Target: Big-1 domain-containing protein, from Pseudomonadota (possibly a single domain of it): MSYVSPENSKILYGSKPQVLADGTHAAVIKIRLRDHWNRPVSGRQTEIIADVPTAQITQPGPTDNEGLALAYVRSTVPGPVNVTARVLPIGQVIA

Starting binder, an antibody Fv with VH and VL each numbered sequentially from its first residue: VH: DVKLQESGGGLVQPGGSLKLSCAASGFTFSSYDMSWVRQTPEKRLEWVAYIHSSGAFTYYPDTVKGRFTISRDNAKNTLYLQMNSLKEDTAMYYCARHGESNGETIPMDVWGAGTTVTVSS VL: DIQMTQSPSSLSASLGGKVTITCKASQDVYKYVAWYQHKPGKGPRLLIHYASKLQPGIPSRFSGSGSGRDYSFSISNLEPEDIATYYCLQNNYLLTFGGGTKLEIK

Co-folded model of the target and the binder:
């Protein structure tokens, strides 16, 4: 039974993605979930939330045995995009 | 006027099935995660099902996993709970909305008044 | 599973007084604790989420605090409308309620 620690979990890569505004190229977002003892949390679903409505997000699958999951962000509008992750079902926000 | 209204409760025999409905109004139903929570005769509150706003992700506690199925019809603004193989499930059943503020989920910020399910042998 | 141990199970207090209810989680829940008021014949009402954030429309005489495994909820200036059962909830992983505290006014 694995419980996510928001203090030991983070977006490892892509929390502020640089995205070409062509609607086809995607920035990669890498999420790492860890528990209280800093061990990987596998099989957990997150949802990536962008701060702008123009971002098109391919949501990640459940975390793997290393506690990792990948998501992708595309946009048709130039400008910065900031993302966060929330742990499902009703959980923690990982910055 | 955010409102949730449950229906479909009643008397059912052990091993039977029942499907609850929850009608939502006053908010954009498809934007919110939802849950079912029950209050037992001993006055304990127990969460029994969760569904993501899209319908794509569901979660259950072990006590009902495999017997209960939560679903939603976003076009009809309606949440459902299919309950099968009923046994120690007598309770008042509530539907509840999980709210949102500044990108964060707020647990069960709106509830209905409940519908009663009685399982009698 | 995260267990929430709520104390006391019942309380009796005078109008205008103050009461405090506690919940202890079986492990750290990182402030993902909410407090609900429940009156018979109605659905529960959310008062506080994220340990201390008061919901809109809830009077400031309701308050919450805590971190780690230890959380507290208080009502000051008790009014007759506060007669209810109060529940804590953790939402760190899945959803688990405390056992409830029945508040009576003497």
């Amino acid at each position: 039974m694995s419980y996510v620690s928001p203090e030991n979990s983070k977006i490892l890569y892509g929390s502020k993605p640089q995205v070409l505004a062509d609607g086809t190229h995607a920035a990669v977002i890498k999420i790492r979930l860890r528990d209280h003892w800093n061990r990987p949390v596998s099989g957990r679903q997150t949802e990536i939330i962008a701060d702008v409505p123009t971002a098109q997000i391919t949501q990640p699958g459940p975390t793997d045995n290393e506690g990792l999951a990948l998501a992708y962000v595309r946009s048709t509008v130039p400008g910065p995009v900031n993302v966060t992750a929330r742990v499902l079902p009703i959980g923690q926000v990982i910055a | 006027d955010v409102k949730l209204q449950e229906s479909g409760g009643g008397l059912v025999q052990p091993g039977g099935s029942l499907k609850l409905s929850c009608a939502a109004s006053g908010f954009t139903f498809s934007s919110y995660d939802m849950s079912w929570v029950r209050q037992t005769p001993e006055k304990r509150l127990e969460w029994v099902a969760y569904i993501h706003s899209s319908g794509a992700f569901t979660y259950y506690p072990d006590t009902v996993k495999g017997r209960f199925t939560i679903s939603r019809d976003n076009a009809k603004n309606t949440l459902y709970l299919q309950m099968n193989s009923l046994k120690e499930d007598t309770a008042m059943y509530y539907c509840a909305r999980h709210g949102e503020s500044n990108g964060e989920t707020i647990p069960m910020d709106v509830w209905g008044a409940g519908t009663t399910v009685t399982v009698s042998s | 599973d995260i267990q929430m141990t709520q104390s006391p199970s019942s309380l009796s207090a005078s109008l205008g007084g103050k009461v405090t209810i506690t919940c202890k989680a079986s492990q750290d829940v990182y402030k993902y604790v909410a407090w609900y008021q429940h009156k018979p014949g109605k659905g529960p009402r959310l008062l506080i989420h994220y340990a201390s954030k008061l919901q809109p429309g809830i009077p400031s005489r309701f308050s919450g605090s805590g971190s780690g495994r230890d959380y507290s909820f208080s009502i000051s200036n008790l009014e007759p409308e506060d007669i209810a059962t109060y529940y804590c909830l953790q939402n760190n992983y899945l959803l688990t309620f405390g056992g409830g505290t029945k508040l009576e006014i003497k």

Every structure below, and every verdict on whether an edit raised, lowered or preserved binding, was computed rather than measured.

## VL N92R

The first candidate changed N92 in CDR-L3 of VL to arginine. In the parent, here the starting binder, N92 hydrogen-bonded to the target's Q92 and packed against it.

The edit was predicted to render the binder less potent at binding the target than the parent, so the parent stayed as it was. R92 could not be placed reliably, so its new contacts are unknown. A likely reason is that a long, charged side chain was a poor substitute for a small amide that paired well with the target's Q92.

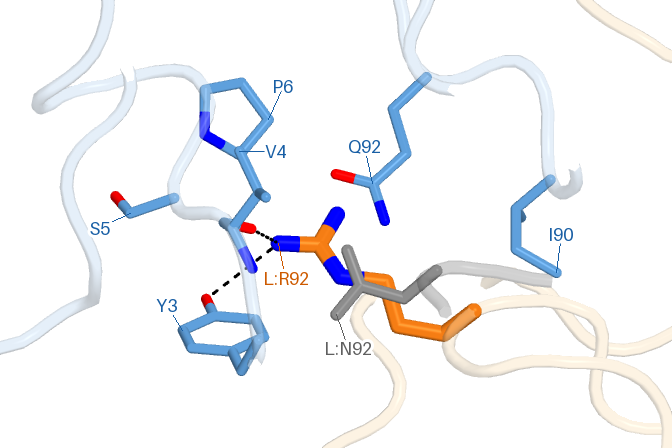
Close-up of VL N92R, with the old side chain gray, the new one orange and the target's Y3, V4, S5, P6, I90 and Q92 blue. Each close-up shows one of several predicted models, with close polar atoms joined by dashes; the text follows the consensus of the predictions, so the two can differ.

## VH F57E

This candidate changed F57 in CDR-H2 of VH to glutamate. The phenylalanine had packed on the target's Q45 and L88.

With this edit, binding to the target was predicted to get much worse, and it was not kept. The model gave no trustworthy position for E57. The probable cause is that a negative charge replaced an aromatic ring beside the greasy L88, where it had little to gain.

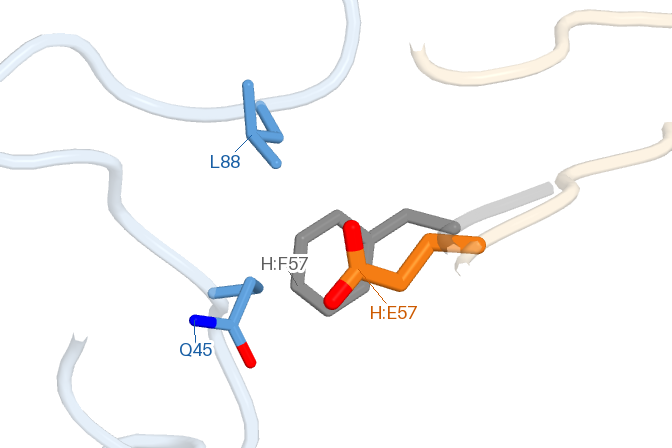
Close-up of VH F57E, laid onto the earlier design's pose, with the target's Q45 and L88.

## VH Y59Q

Y59, also in CDR-H2 of VH, was changed to glutamine. The tyrosine had packed on the target's L88 and P89, next to the patch covered by F57.

Binding was predicted to go down sharply once the edit was applied, and the parent was unchanged. Q59 had no dependable placement. Glutamine is polar and has no ring, so it probably covered L88 and P89 less well than tyrosine did.

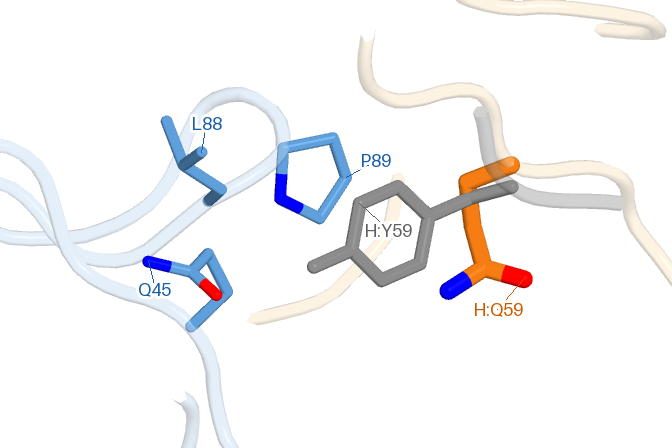
Close-up of VH Y59Q, with the target's Q45, L88 and P89.

## VH D33V

D33 in CDR-H1 of VH was changed to valine. The aspartate had formed a salt bridge with the target's R86 and packed on its I90.

Relative to the parent, the edit was predicted to disfavor complex formation with the target, and it was dropped. The pose around V33 was too uncertain to read. Valine has neither charge nor polarity to offer R86, which may explain the loss.

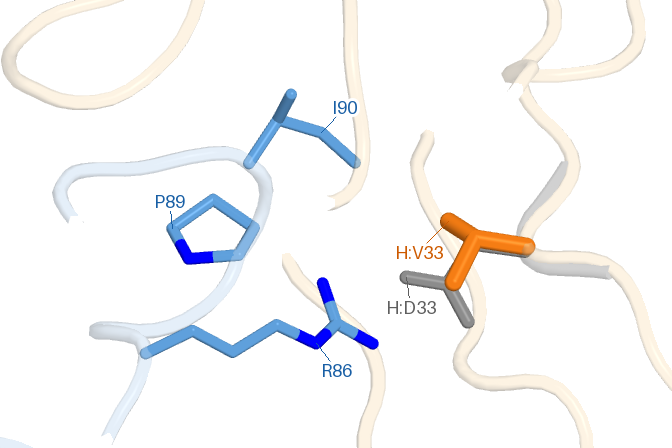
Close-up of VH D33V, laid onto the earlier design's pose, with the target's R86, P89 and I90.

## VL Q27I

Q27 in CDR-L1 of VL was changed to isoleucine. The glutamine had packed on the target's Y3.

Introduced into the parent, the edit produced a predicted gain in binding to the target, so Q27I was carried forward. I27 packed on the same Y3. A hydrophobic side chain probably suited that aromatic ring better than a polar amide did.

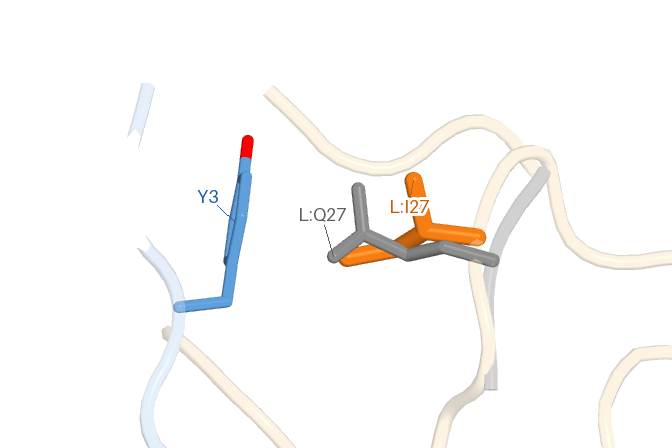
Close-up of VL Q27I, with the target's Y3.

## VL Y30H

With Q27I now in the parent, the next candidate changed Y30, also in CDR-L1 of VL, to histidine. The tyrosine packed on the target's S5 and P6.

The edit was a predicted loss for binding, and Y30 was retained. H30 still packed on S5 and P6 and even gained a hydrogen bond to the target's E7, so the contacts do not explain the result. Histidine's smaller ring may have covered this stretch less fully.

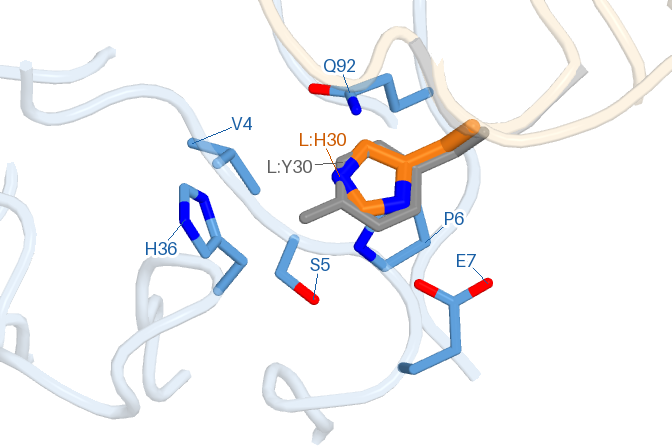
Close-up of VL Y30H, with the target's V4, S5, P6, E7, H36 and Q92.

## VL N92R, on the new parent

The CDR-L3 edit N92R was tried again, this time alongside I27. N92 still hydrogen-bonded to the target's Q92.

The edit was predicted to leave the binder much less potent than the parent, and N92 was kept. Once more, the model could not settle where R92 went. As before, the likely problem was swapping a compact amide for a bulky, charged group.

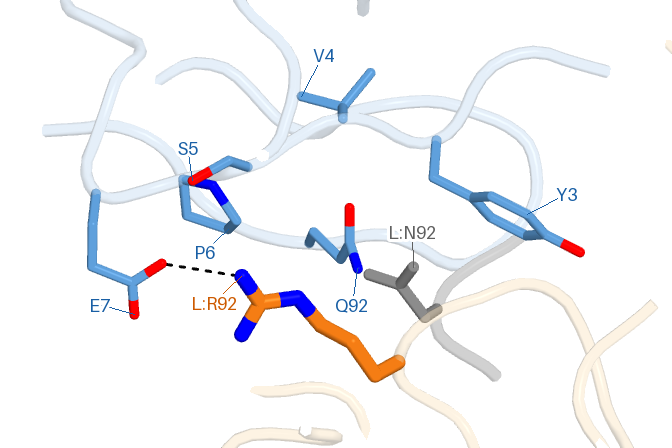
Close-up of VL N92R on the later parent, with the target's Y3, V4, S5, P6, E7 and Q92.

## VH Y50P

Y50 in CDR-H2 of VH was changed to proline. The tyrosine's side chain hydrogen-bonded to the backbone of the target's P89, and it packed on P89 and I90.

When it came to this edit, binding was predicted to get much worse, and the parent kept Y50. No new contacts could be read with confidence. Proline has neither an aromatic ring nor a side chain able to hydrogen-bond, so both of the tyrosine's roles were probably lost.

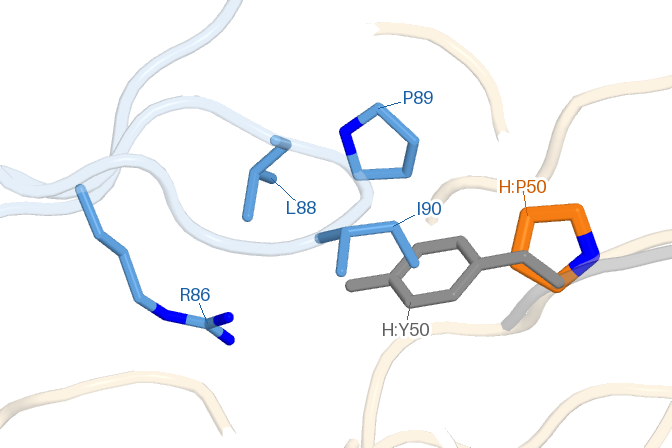
Close-up of VH Y50P, laid onto the earlier design's pose, with the target's R86, L88, P89 and I90.

## VL L94K

L94 in CDR-L3 of VL was changed to lysine. The leucine had packed on the target's P89.

Binding was predicted to stay about flat with this edit, and the parent was left unchanged. K94 kept only a marginal contact with P89, while the neighboring VL Y93 began to pack there. That new aromatic contact may have made up for the lost leucine.

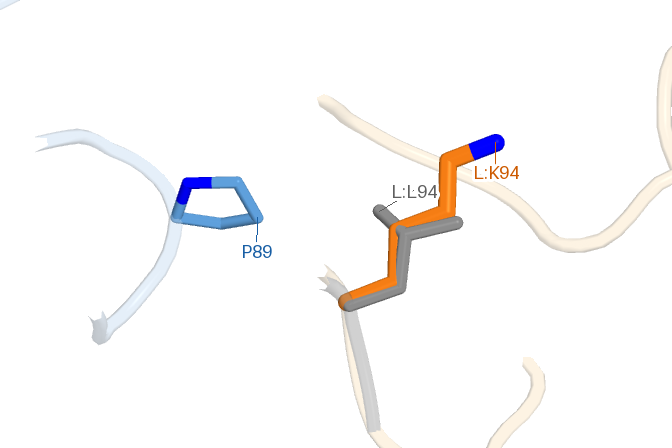
Close-up of VL L94K, with the target's P89.

## VH D33Q

D33 in CDR-H1 of VH was revisited, this time as glutamine. The aspartate held its salt bridge with the target's R86.

Relative to the parent, the edit was predicted to favor complex formation, and D33Q joined Q27I in the new parent. Q33 packed on the target's I90. In CDR-H3 of VH, E100 took up a salt bridge with R86 and the backbone of G103 hydrogen-bonded to it, while Y50 lost its bond to the backbone of P89. E100 probably supplied the negative charge that position 33 had given up.

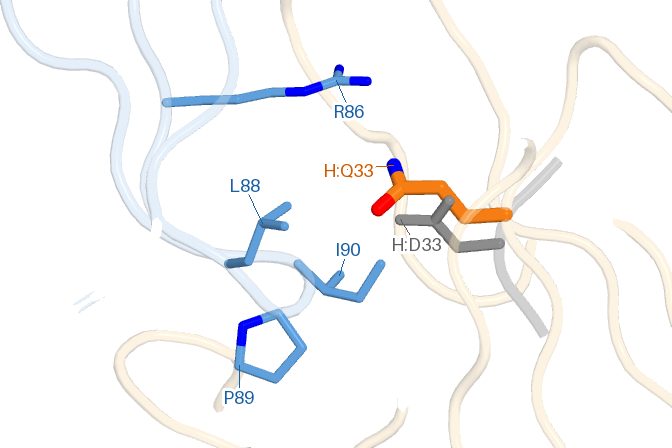
Close-up of VH D33Q, with the target's R86, L88, P89 and I90.

## VH E100R

E100 in CDR-H3 of VH, now in a salt bridge with the target's R86, was changed to arginine.

Introduced into the parent, the edit produced a predicted loss in binding, and it was not kept. R100 made no lasting contact with the target. Y50 regained its bond to the backbone of P89 and VH T105 packed on R86, but VL N91 lost its bond to the backbone of I90. Putting a positive charge near the target's own arginine probably cost more than those changes returned.

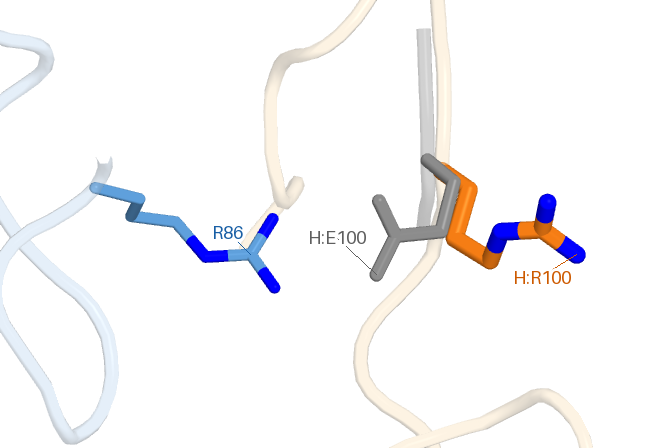
Close-up of VH E100R, with the target's R86.

## VH E100V

The same CDR-H3 glutamate, paired with the target's R86, was changed to valine.

This was a predicted loss for binding, and E100 stayed. V100 had no stable contact with the target, and the backbone of G103 no longer hydrogen-bonded to R86. An uncharged, nonpolar side chain could not replace the salt bridge, which probably accounts for the drop.

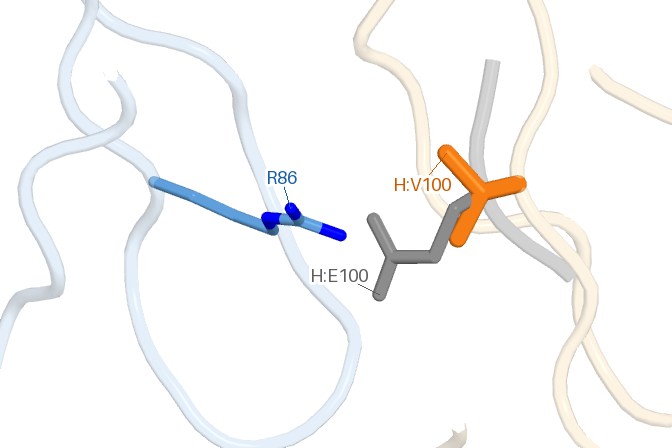
Close-up of VH E100V, with the target's R86.

## VH P107Y

P107, near the end of CDR-H3 of VH, was changed to tyrosine. The proline only grazed the target's I90.

The edit was predicted to render the binder far less potent than the parent, so P107 remained. Y107 had no reliable placement. So slight an original contact does not explain so large a drop; the much bigger side chain may have been hard to fit.

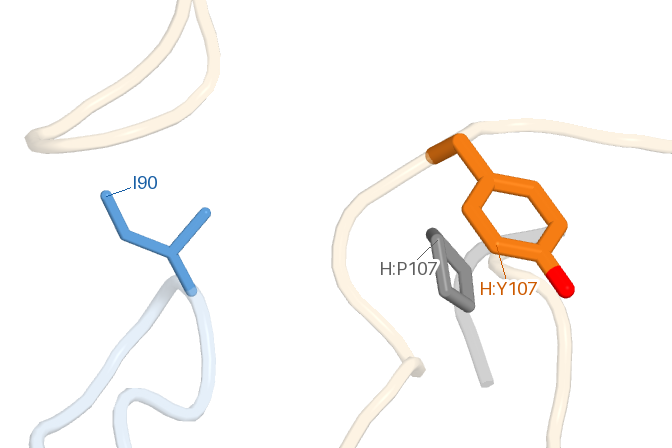
Close-up of VH P107Y, with the target's I90.

## VH Y50K

Y50 in CDR-H2 of VH came up again, this time as lysine. In the current parent, the tyrosine packed on the target's P89 and I90.

With this edit, binding to the target was predicted to get much worse, and Y50 was retained. K50 could not be positioned with confidence. A flexible, charged chain was probably a poor match for a proline and an isoleucine that had been covered by an aromatic ring.

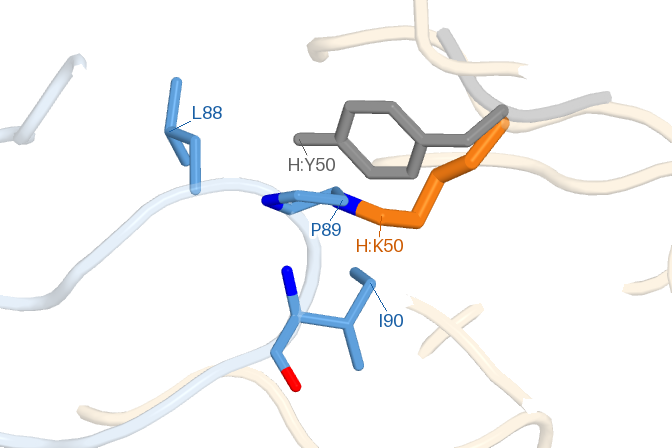
Close-up of VH Y50K, laid onto the earlier design's pose, with the target's L88, P89 and I90.

## VH E100Q

E100 in CDR-H3 of VH, still bridging to the target's R86, was changed to glutamine, which is close in size but uncharged.

Binding was predicted to go down with this edit, and the parent kept E100. Q100 made only a glancing contact with R86. Since size barely changed, the missing negative charge is the likeliest reason.

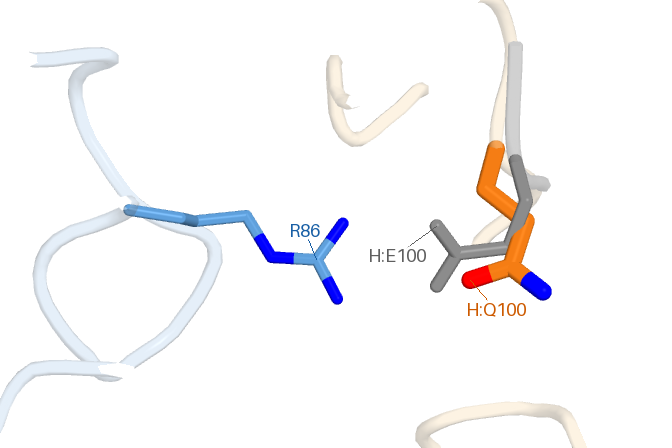
Close-up of VH E100Q, with the target's R86.

## VH E100R with G103K

This candidate made two CDR-H3 edits in VH at once, E100R and G103K. In the parent, E100 formed the salt bridge with the target's R86, and the backbone of G103 hydrogen-bonded to the same residue.

Relative to the parent, the pair was predicted to favor complex formation, and both edits were carried forward. R100 had no steady contact and K103 only brushed the target's V93. Instead, the backbones of S101 and E104 hydrogen-bonded to R86, and that of N102 to T84. Packing was lost from Q33 and Y50 on I90, and from H52 on E47. E100R alone had been a predicted loss on this same parent, so the gain needed G103K beside it, but G103K was never tried alone. The new backbone bonds may have replaced the salt bridge.

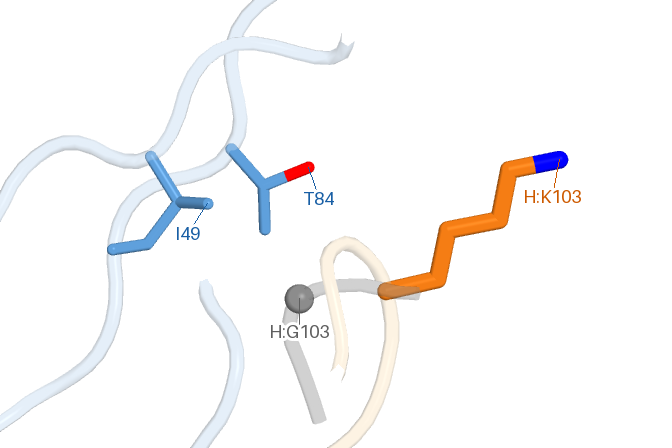
Close-up of VH G103K, with the target's I49 and T84.

## VH N102F

N102, in the same CDR-H3 loop of VH, was changed to phenylalanine. Its backbone hydrogen-bonded to the target's T84.

Introduced into the parent, the edit produced a predicted gain in binding, and N102F was kept. F102 packed on the target's I49, A50, D51, N82, V83 and T84, while its backbone bonded to T84 and R86. H52 packed on E47 again, and T105 packed on R86. A large aromatic side chain probably buried surface that asparagine had left uncovered.

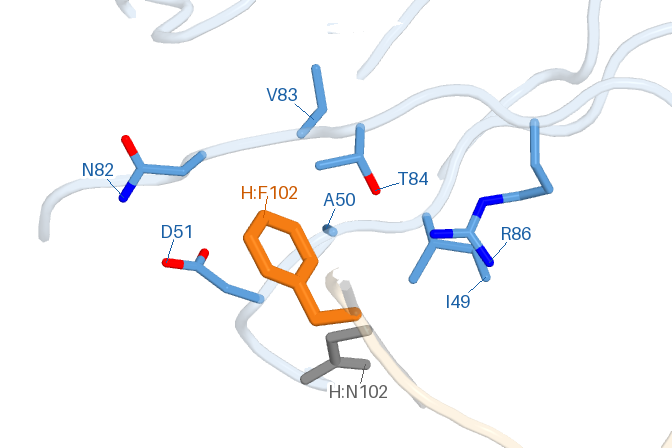
Close-up of VH N102F, with the target's I49, A50, D51, N82, V83, T84 and R86.

## Final design

The best design carried VL Q27I and VH D33Q, E100R, G103K and N102F, and was predicted to bind far better than the starting binder.

Final binder: VH: DVKLQESGGGLVQPGGSLKLSCAASGFTFSSYQMSWVRQTPEKRLEWVAYIHSSGAFTYYPDTVKGRFTISRDNAKNTLYLQMNSLKEDTAMYYCARHGRSFKETIPMDVWGAGTTVTVSS VL: DIQMTQSPSSLSASLGGKVTITCKASIDVYKYVAWYQHKPGKGPRLLIHYASKLQPGIPSRFSGSGSGRDYSFSISNLEPEDIATYYCLQNNYLLTFGGGTKLEIK

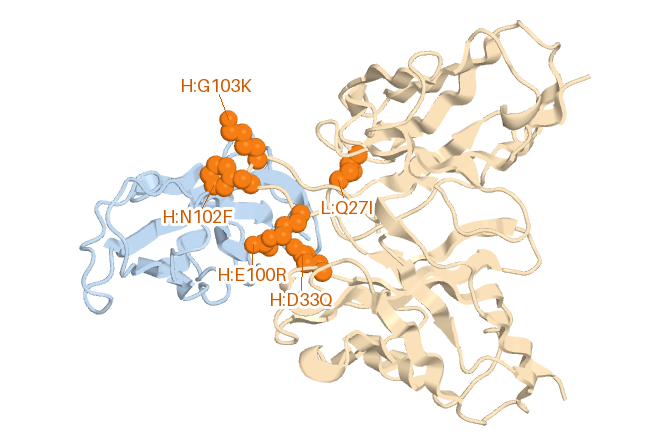
The whole final complex, with the target pale blue, the binder pale orange and the side chains that differ from the start shown as orange spheres.

## What this target wants from a binder

The predictions favored aromatic side chains from CDR-H2 over the target's L88, P89 and I90. VH F57 and Y59 each lost heavily when replaced by a polar or charged residue, and Y50 did so as either proline or lysine. On the VL side, position 94 was more forgiving, since lysine there was about neutral.

At the target's Y3, a hydrophobic residue at VL 27 was favored over glutamine. Nearby, tyrosine at VL 30 was preferred to histidine, although the contacts did not show why. VL 92 called for a small polar residue facing the target's Q92, and arginine was disfavored there on both parents.

The target's R86 needed a partner, but not always the same one. At VH 33, glutamine was favored and valine was not, which suggests that polarity mattered more than charge. At VH 100, glutamate was preferred to arginine, valine or glutamine when each was tried alone. Arginine was favored only together with G103K, where backbone bonds from CDR-H3 met R86 instead; how much each edit contributed remains open.

The tip of CDR-H3 favored a large aromatic residue at VH 102, reaching the target's surface around I49, A50 and V83. The predictions advised against charge in the CDR-H2 patch, bulk at VH 107, and removing the negative charge at VH 100 without a replacement for its hold on R86.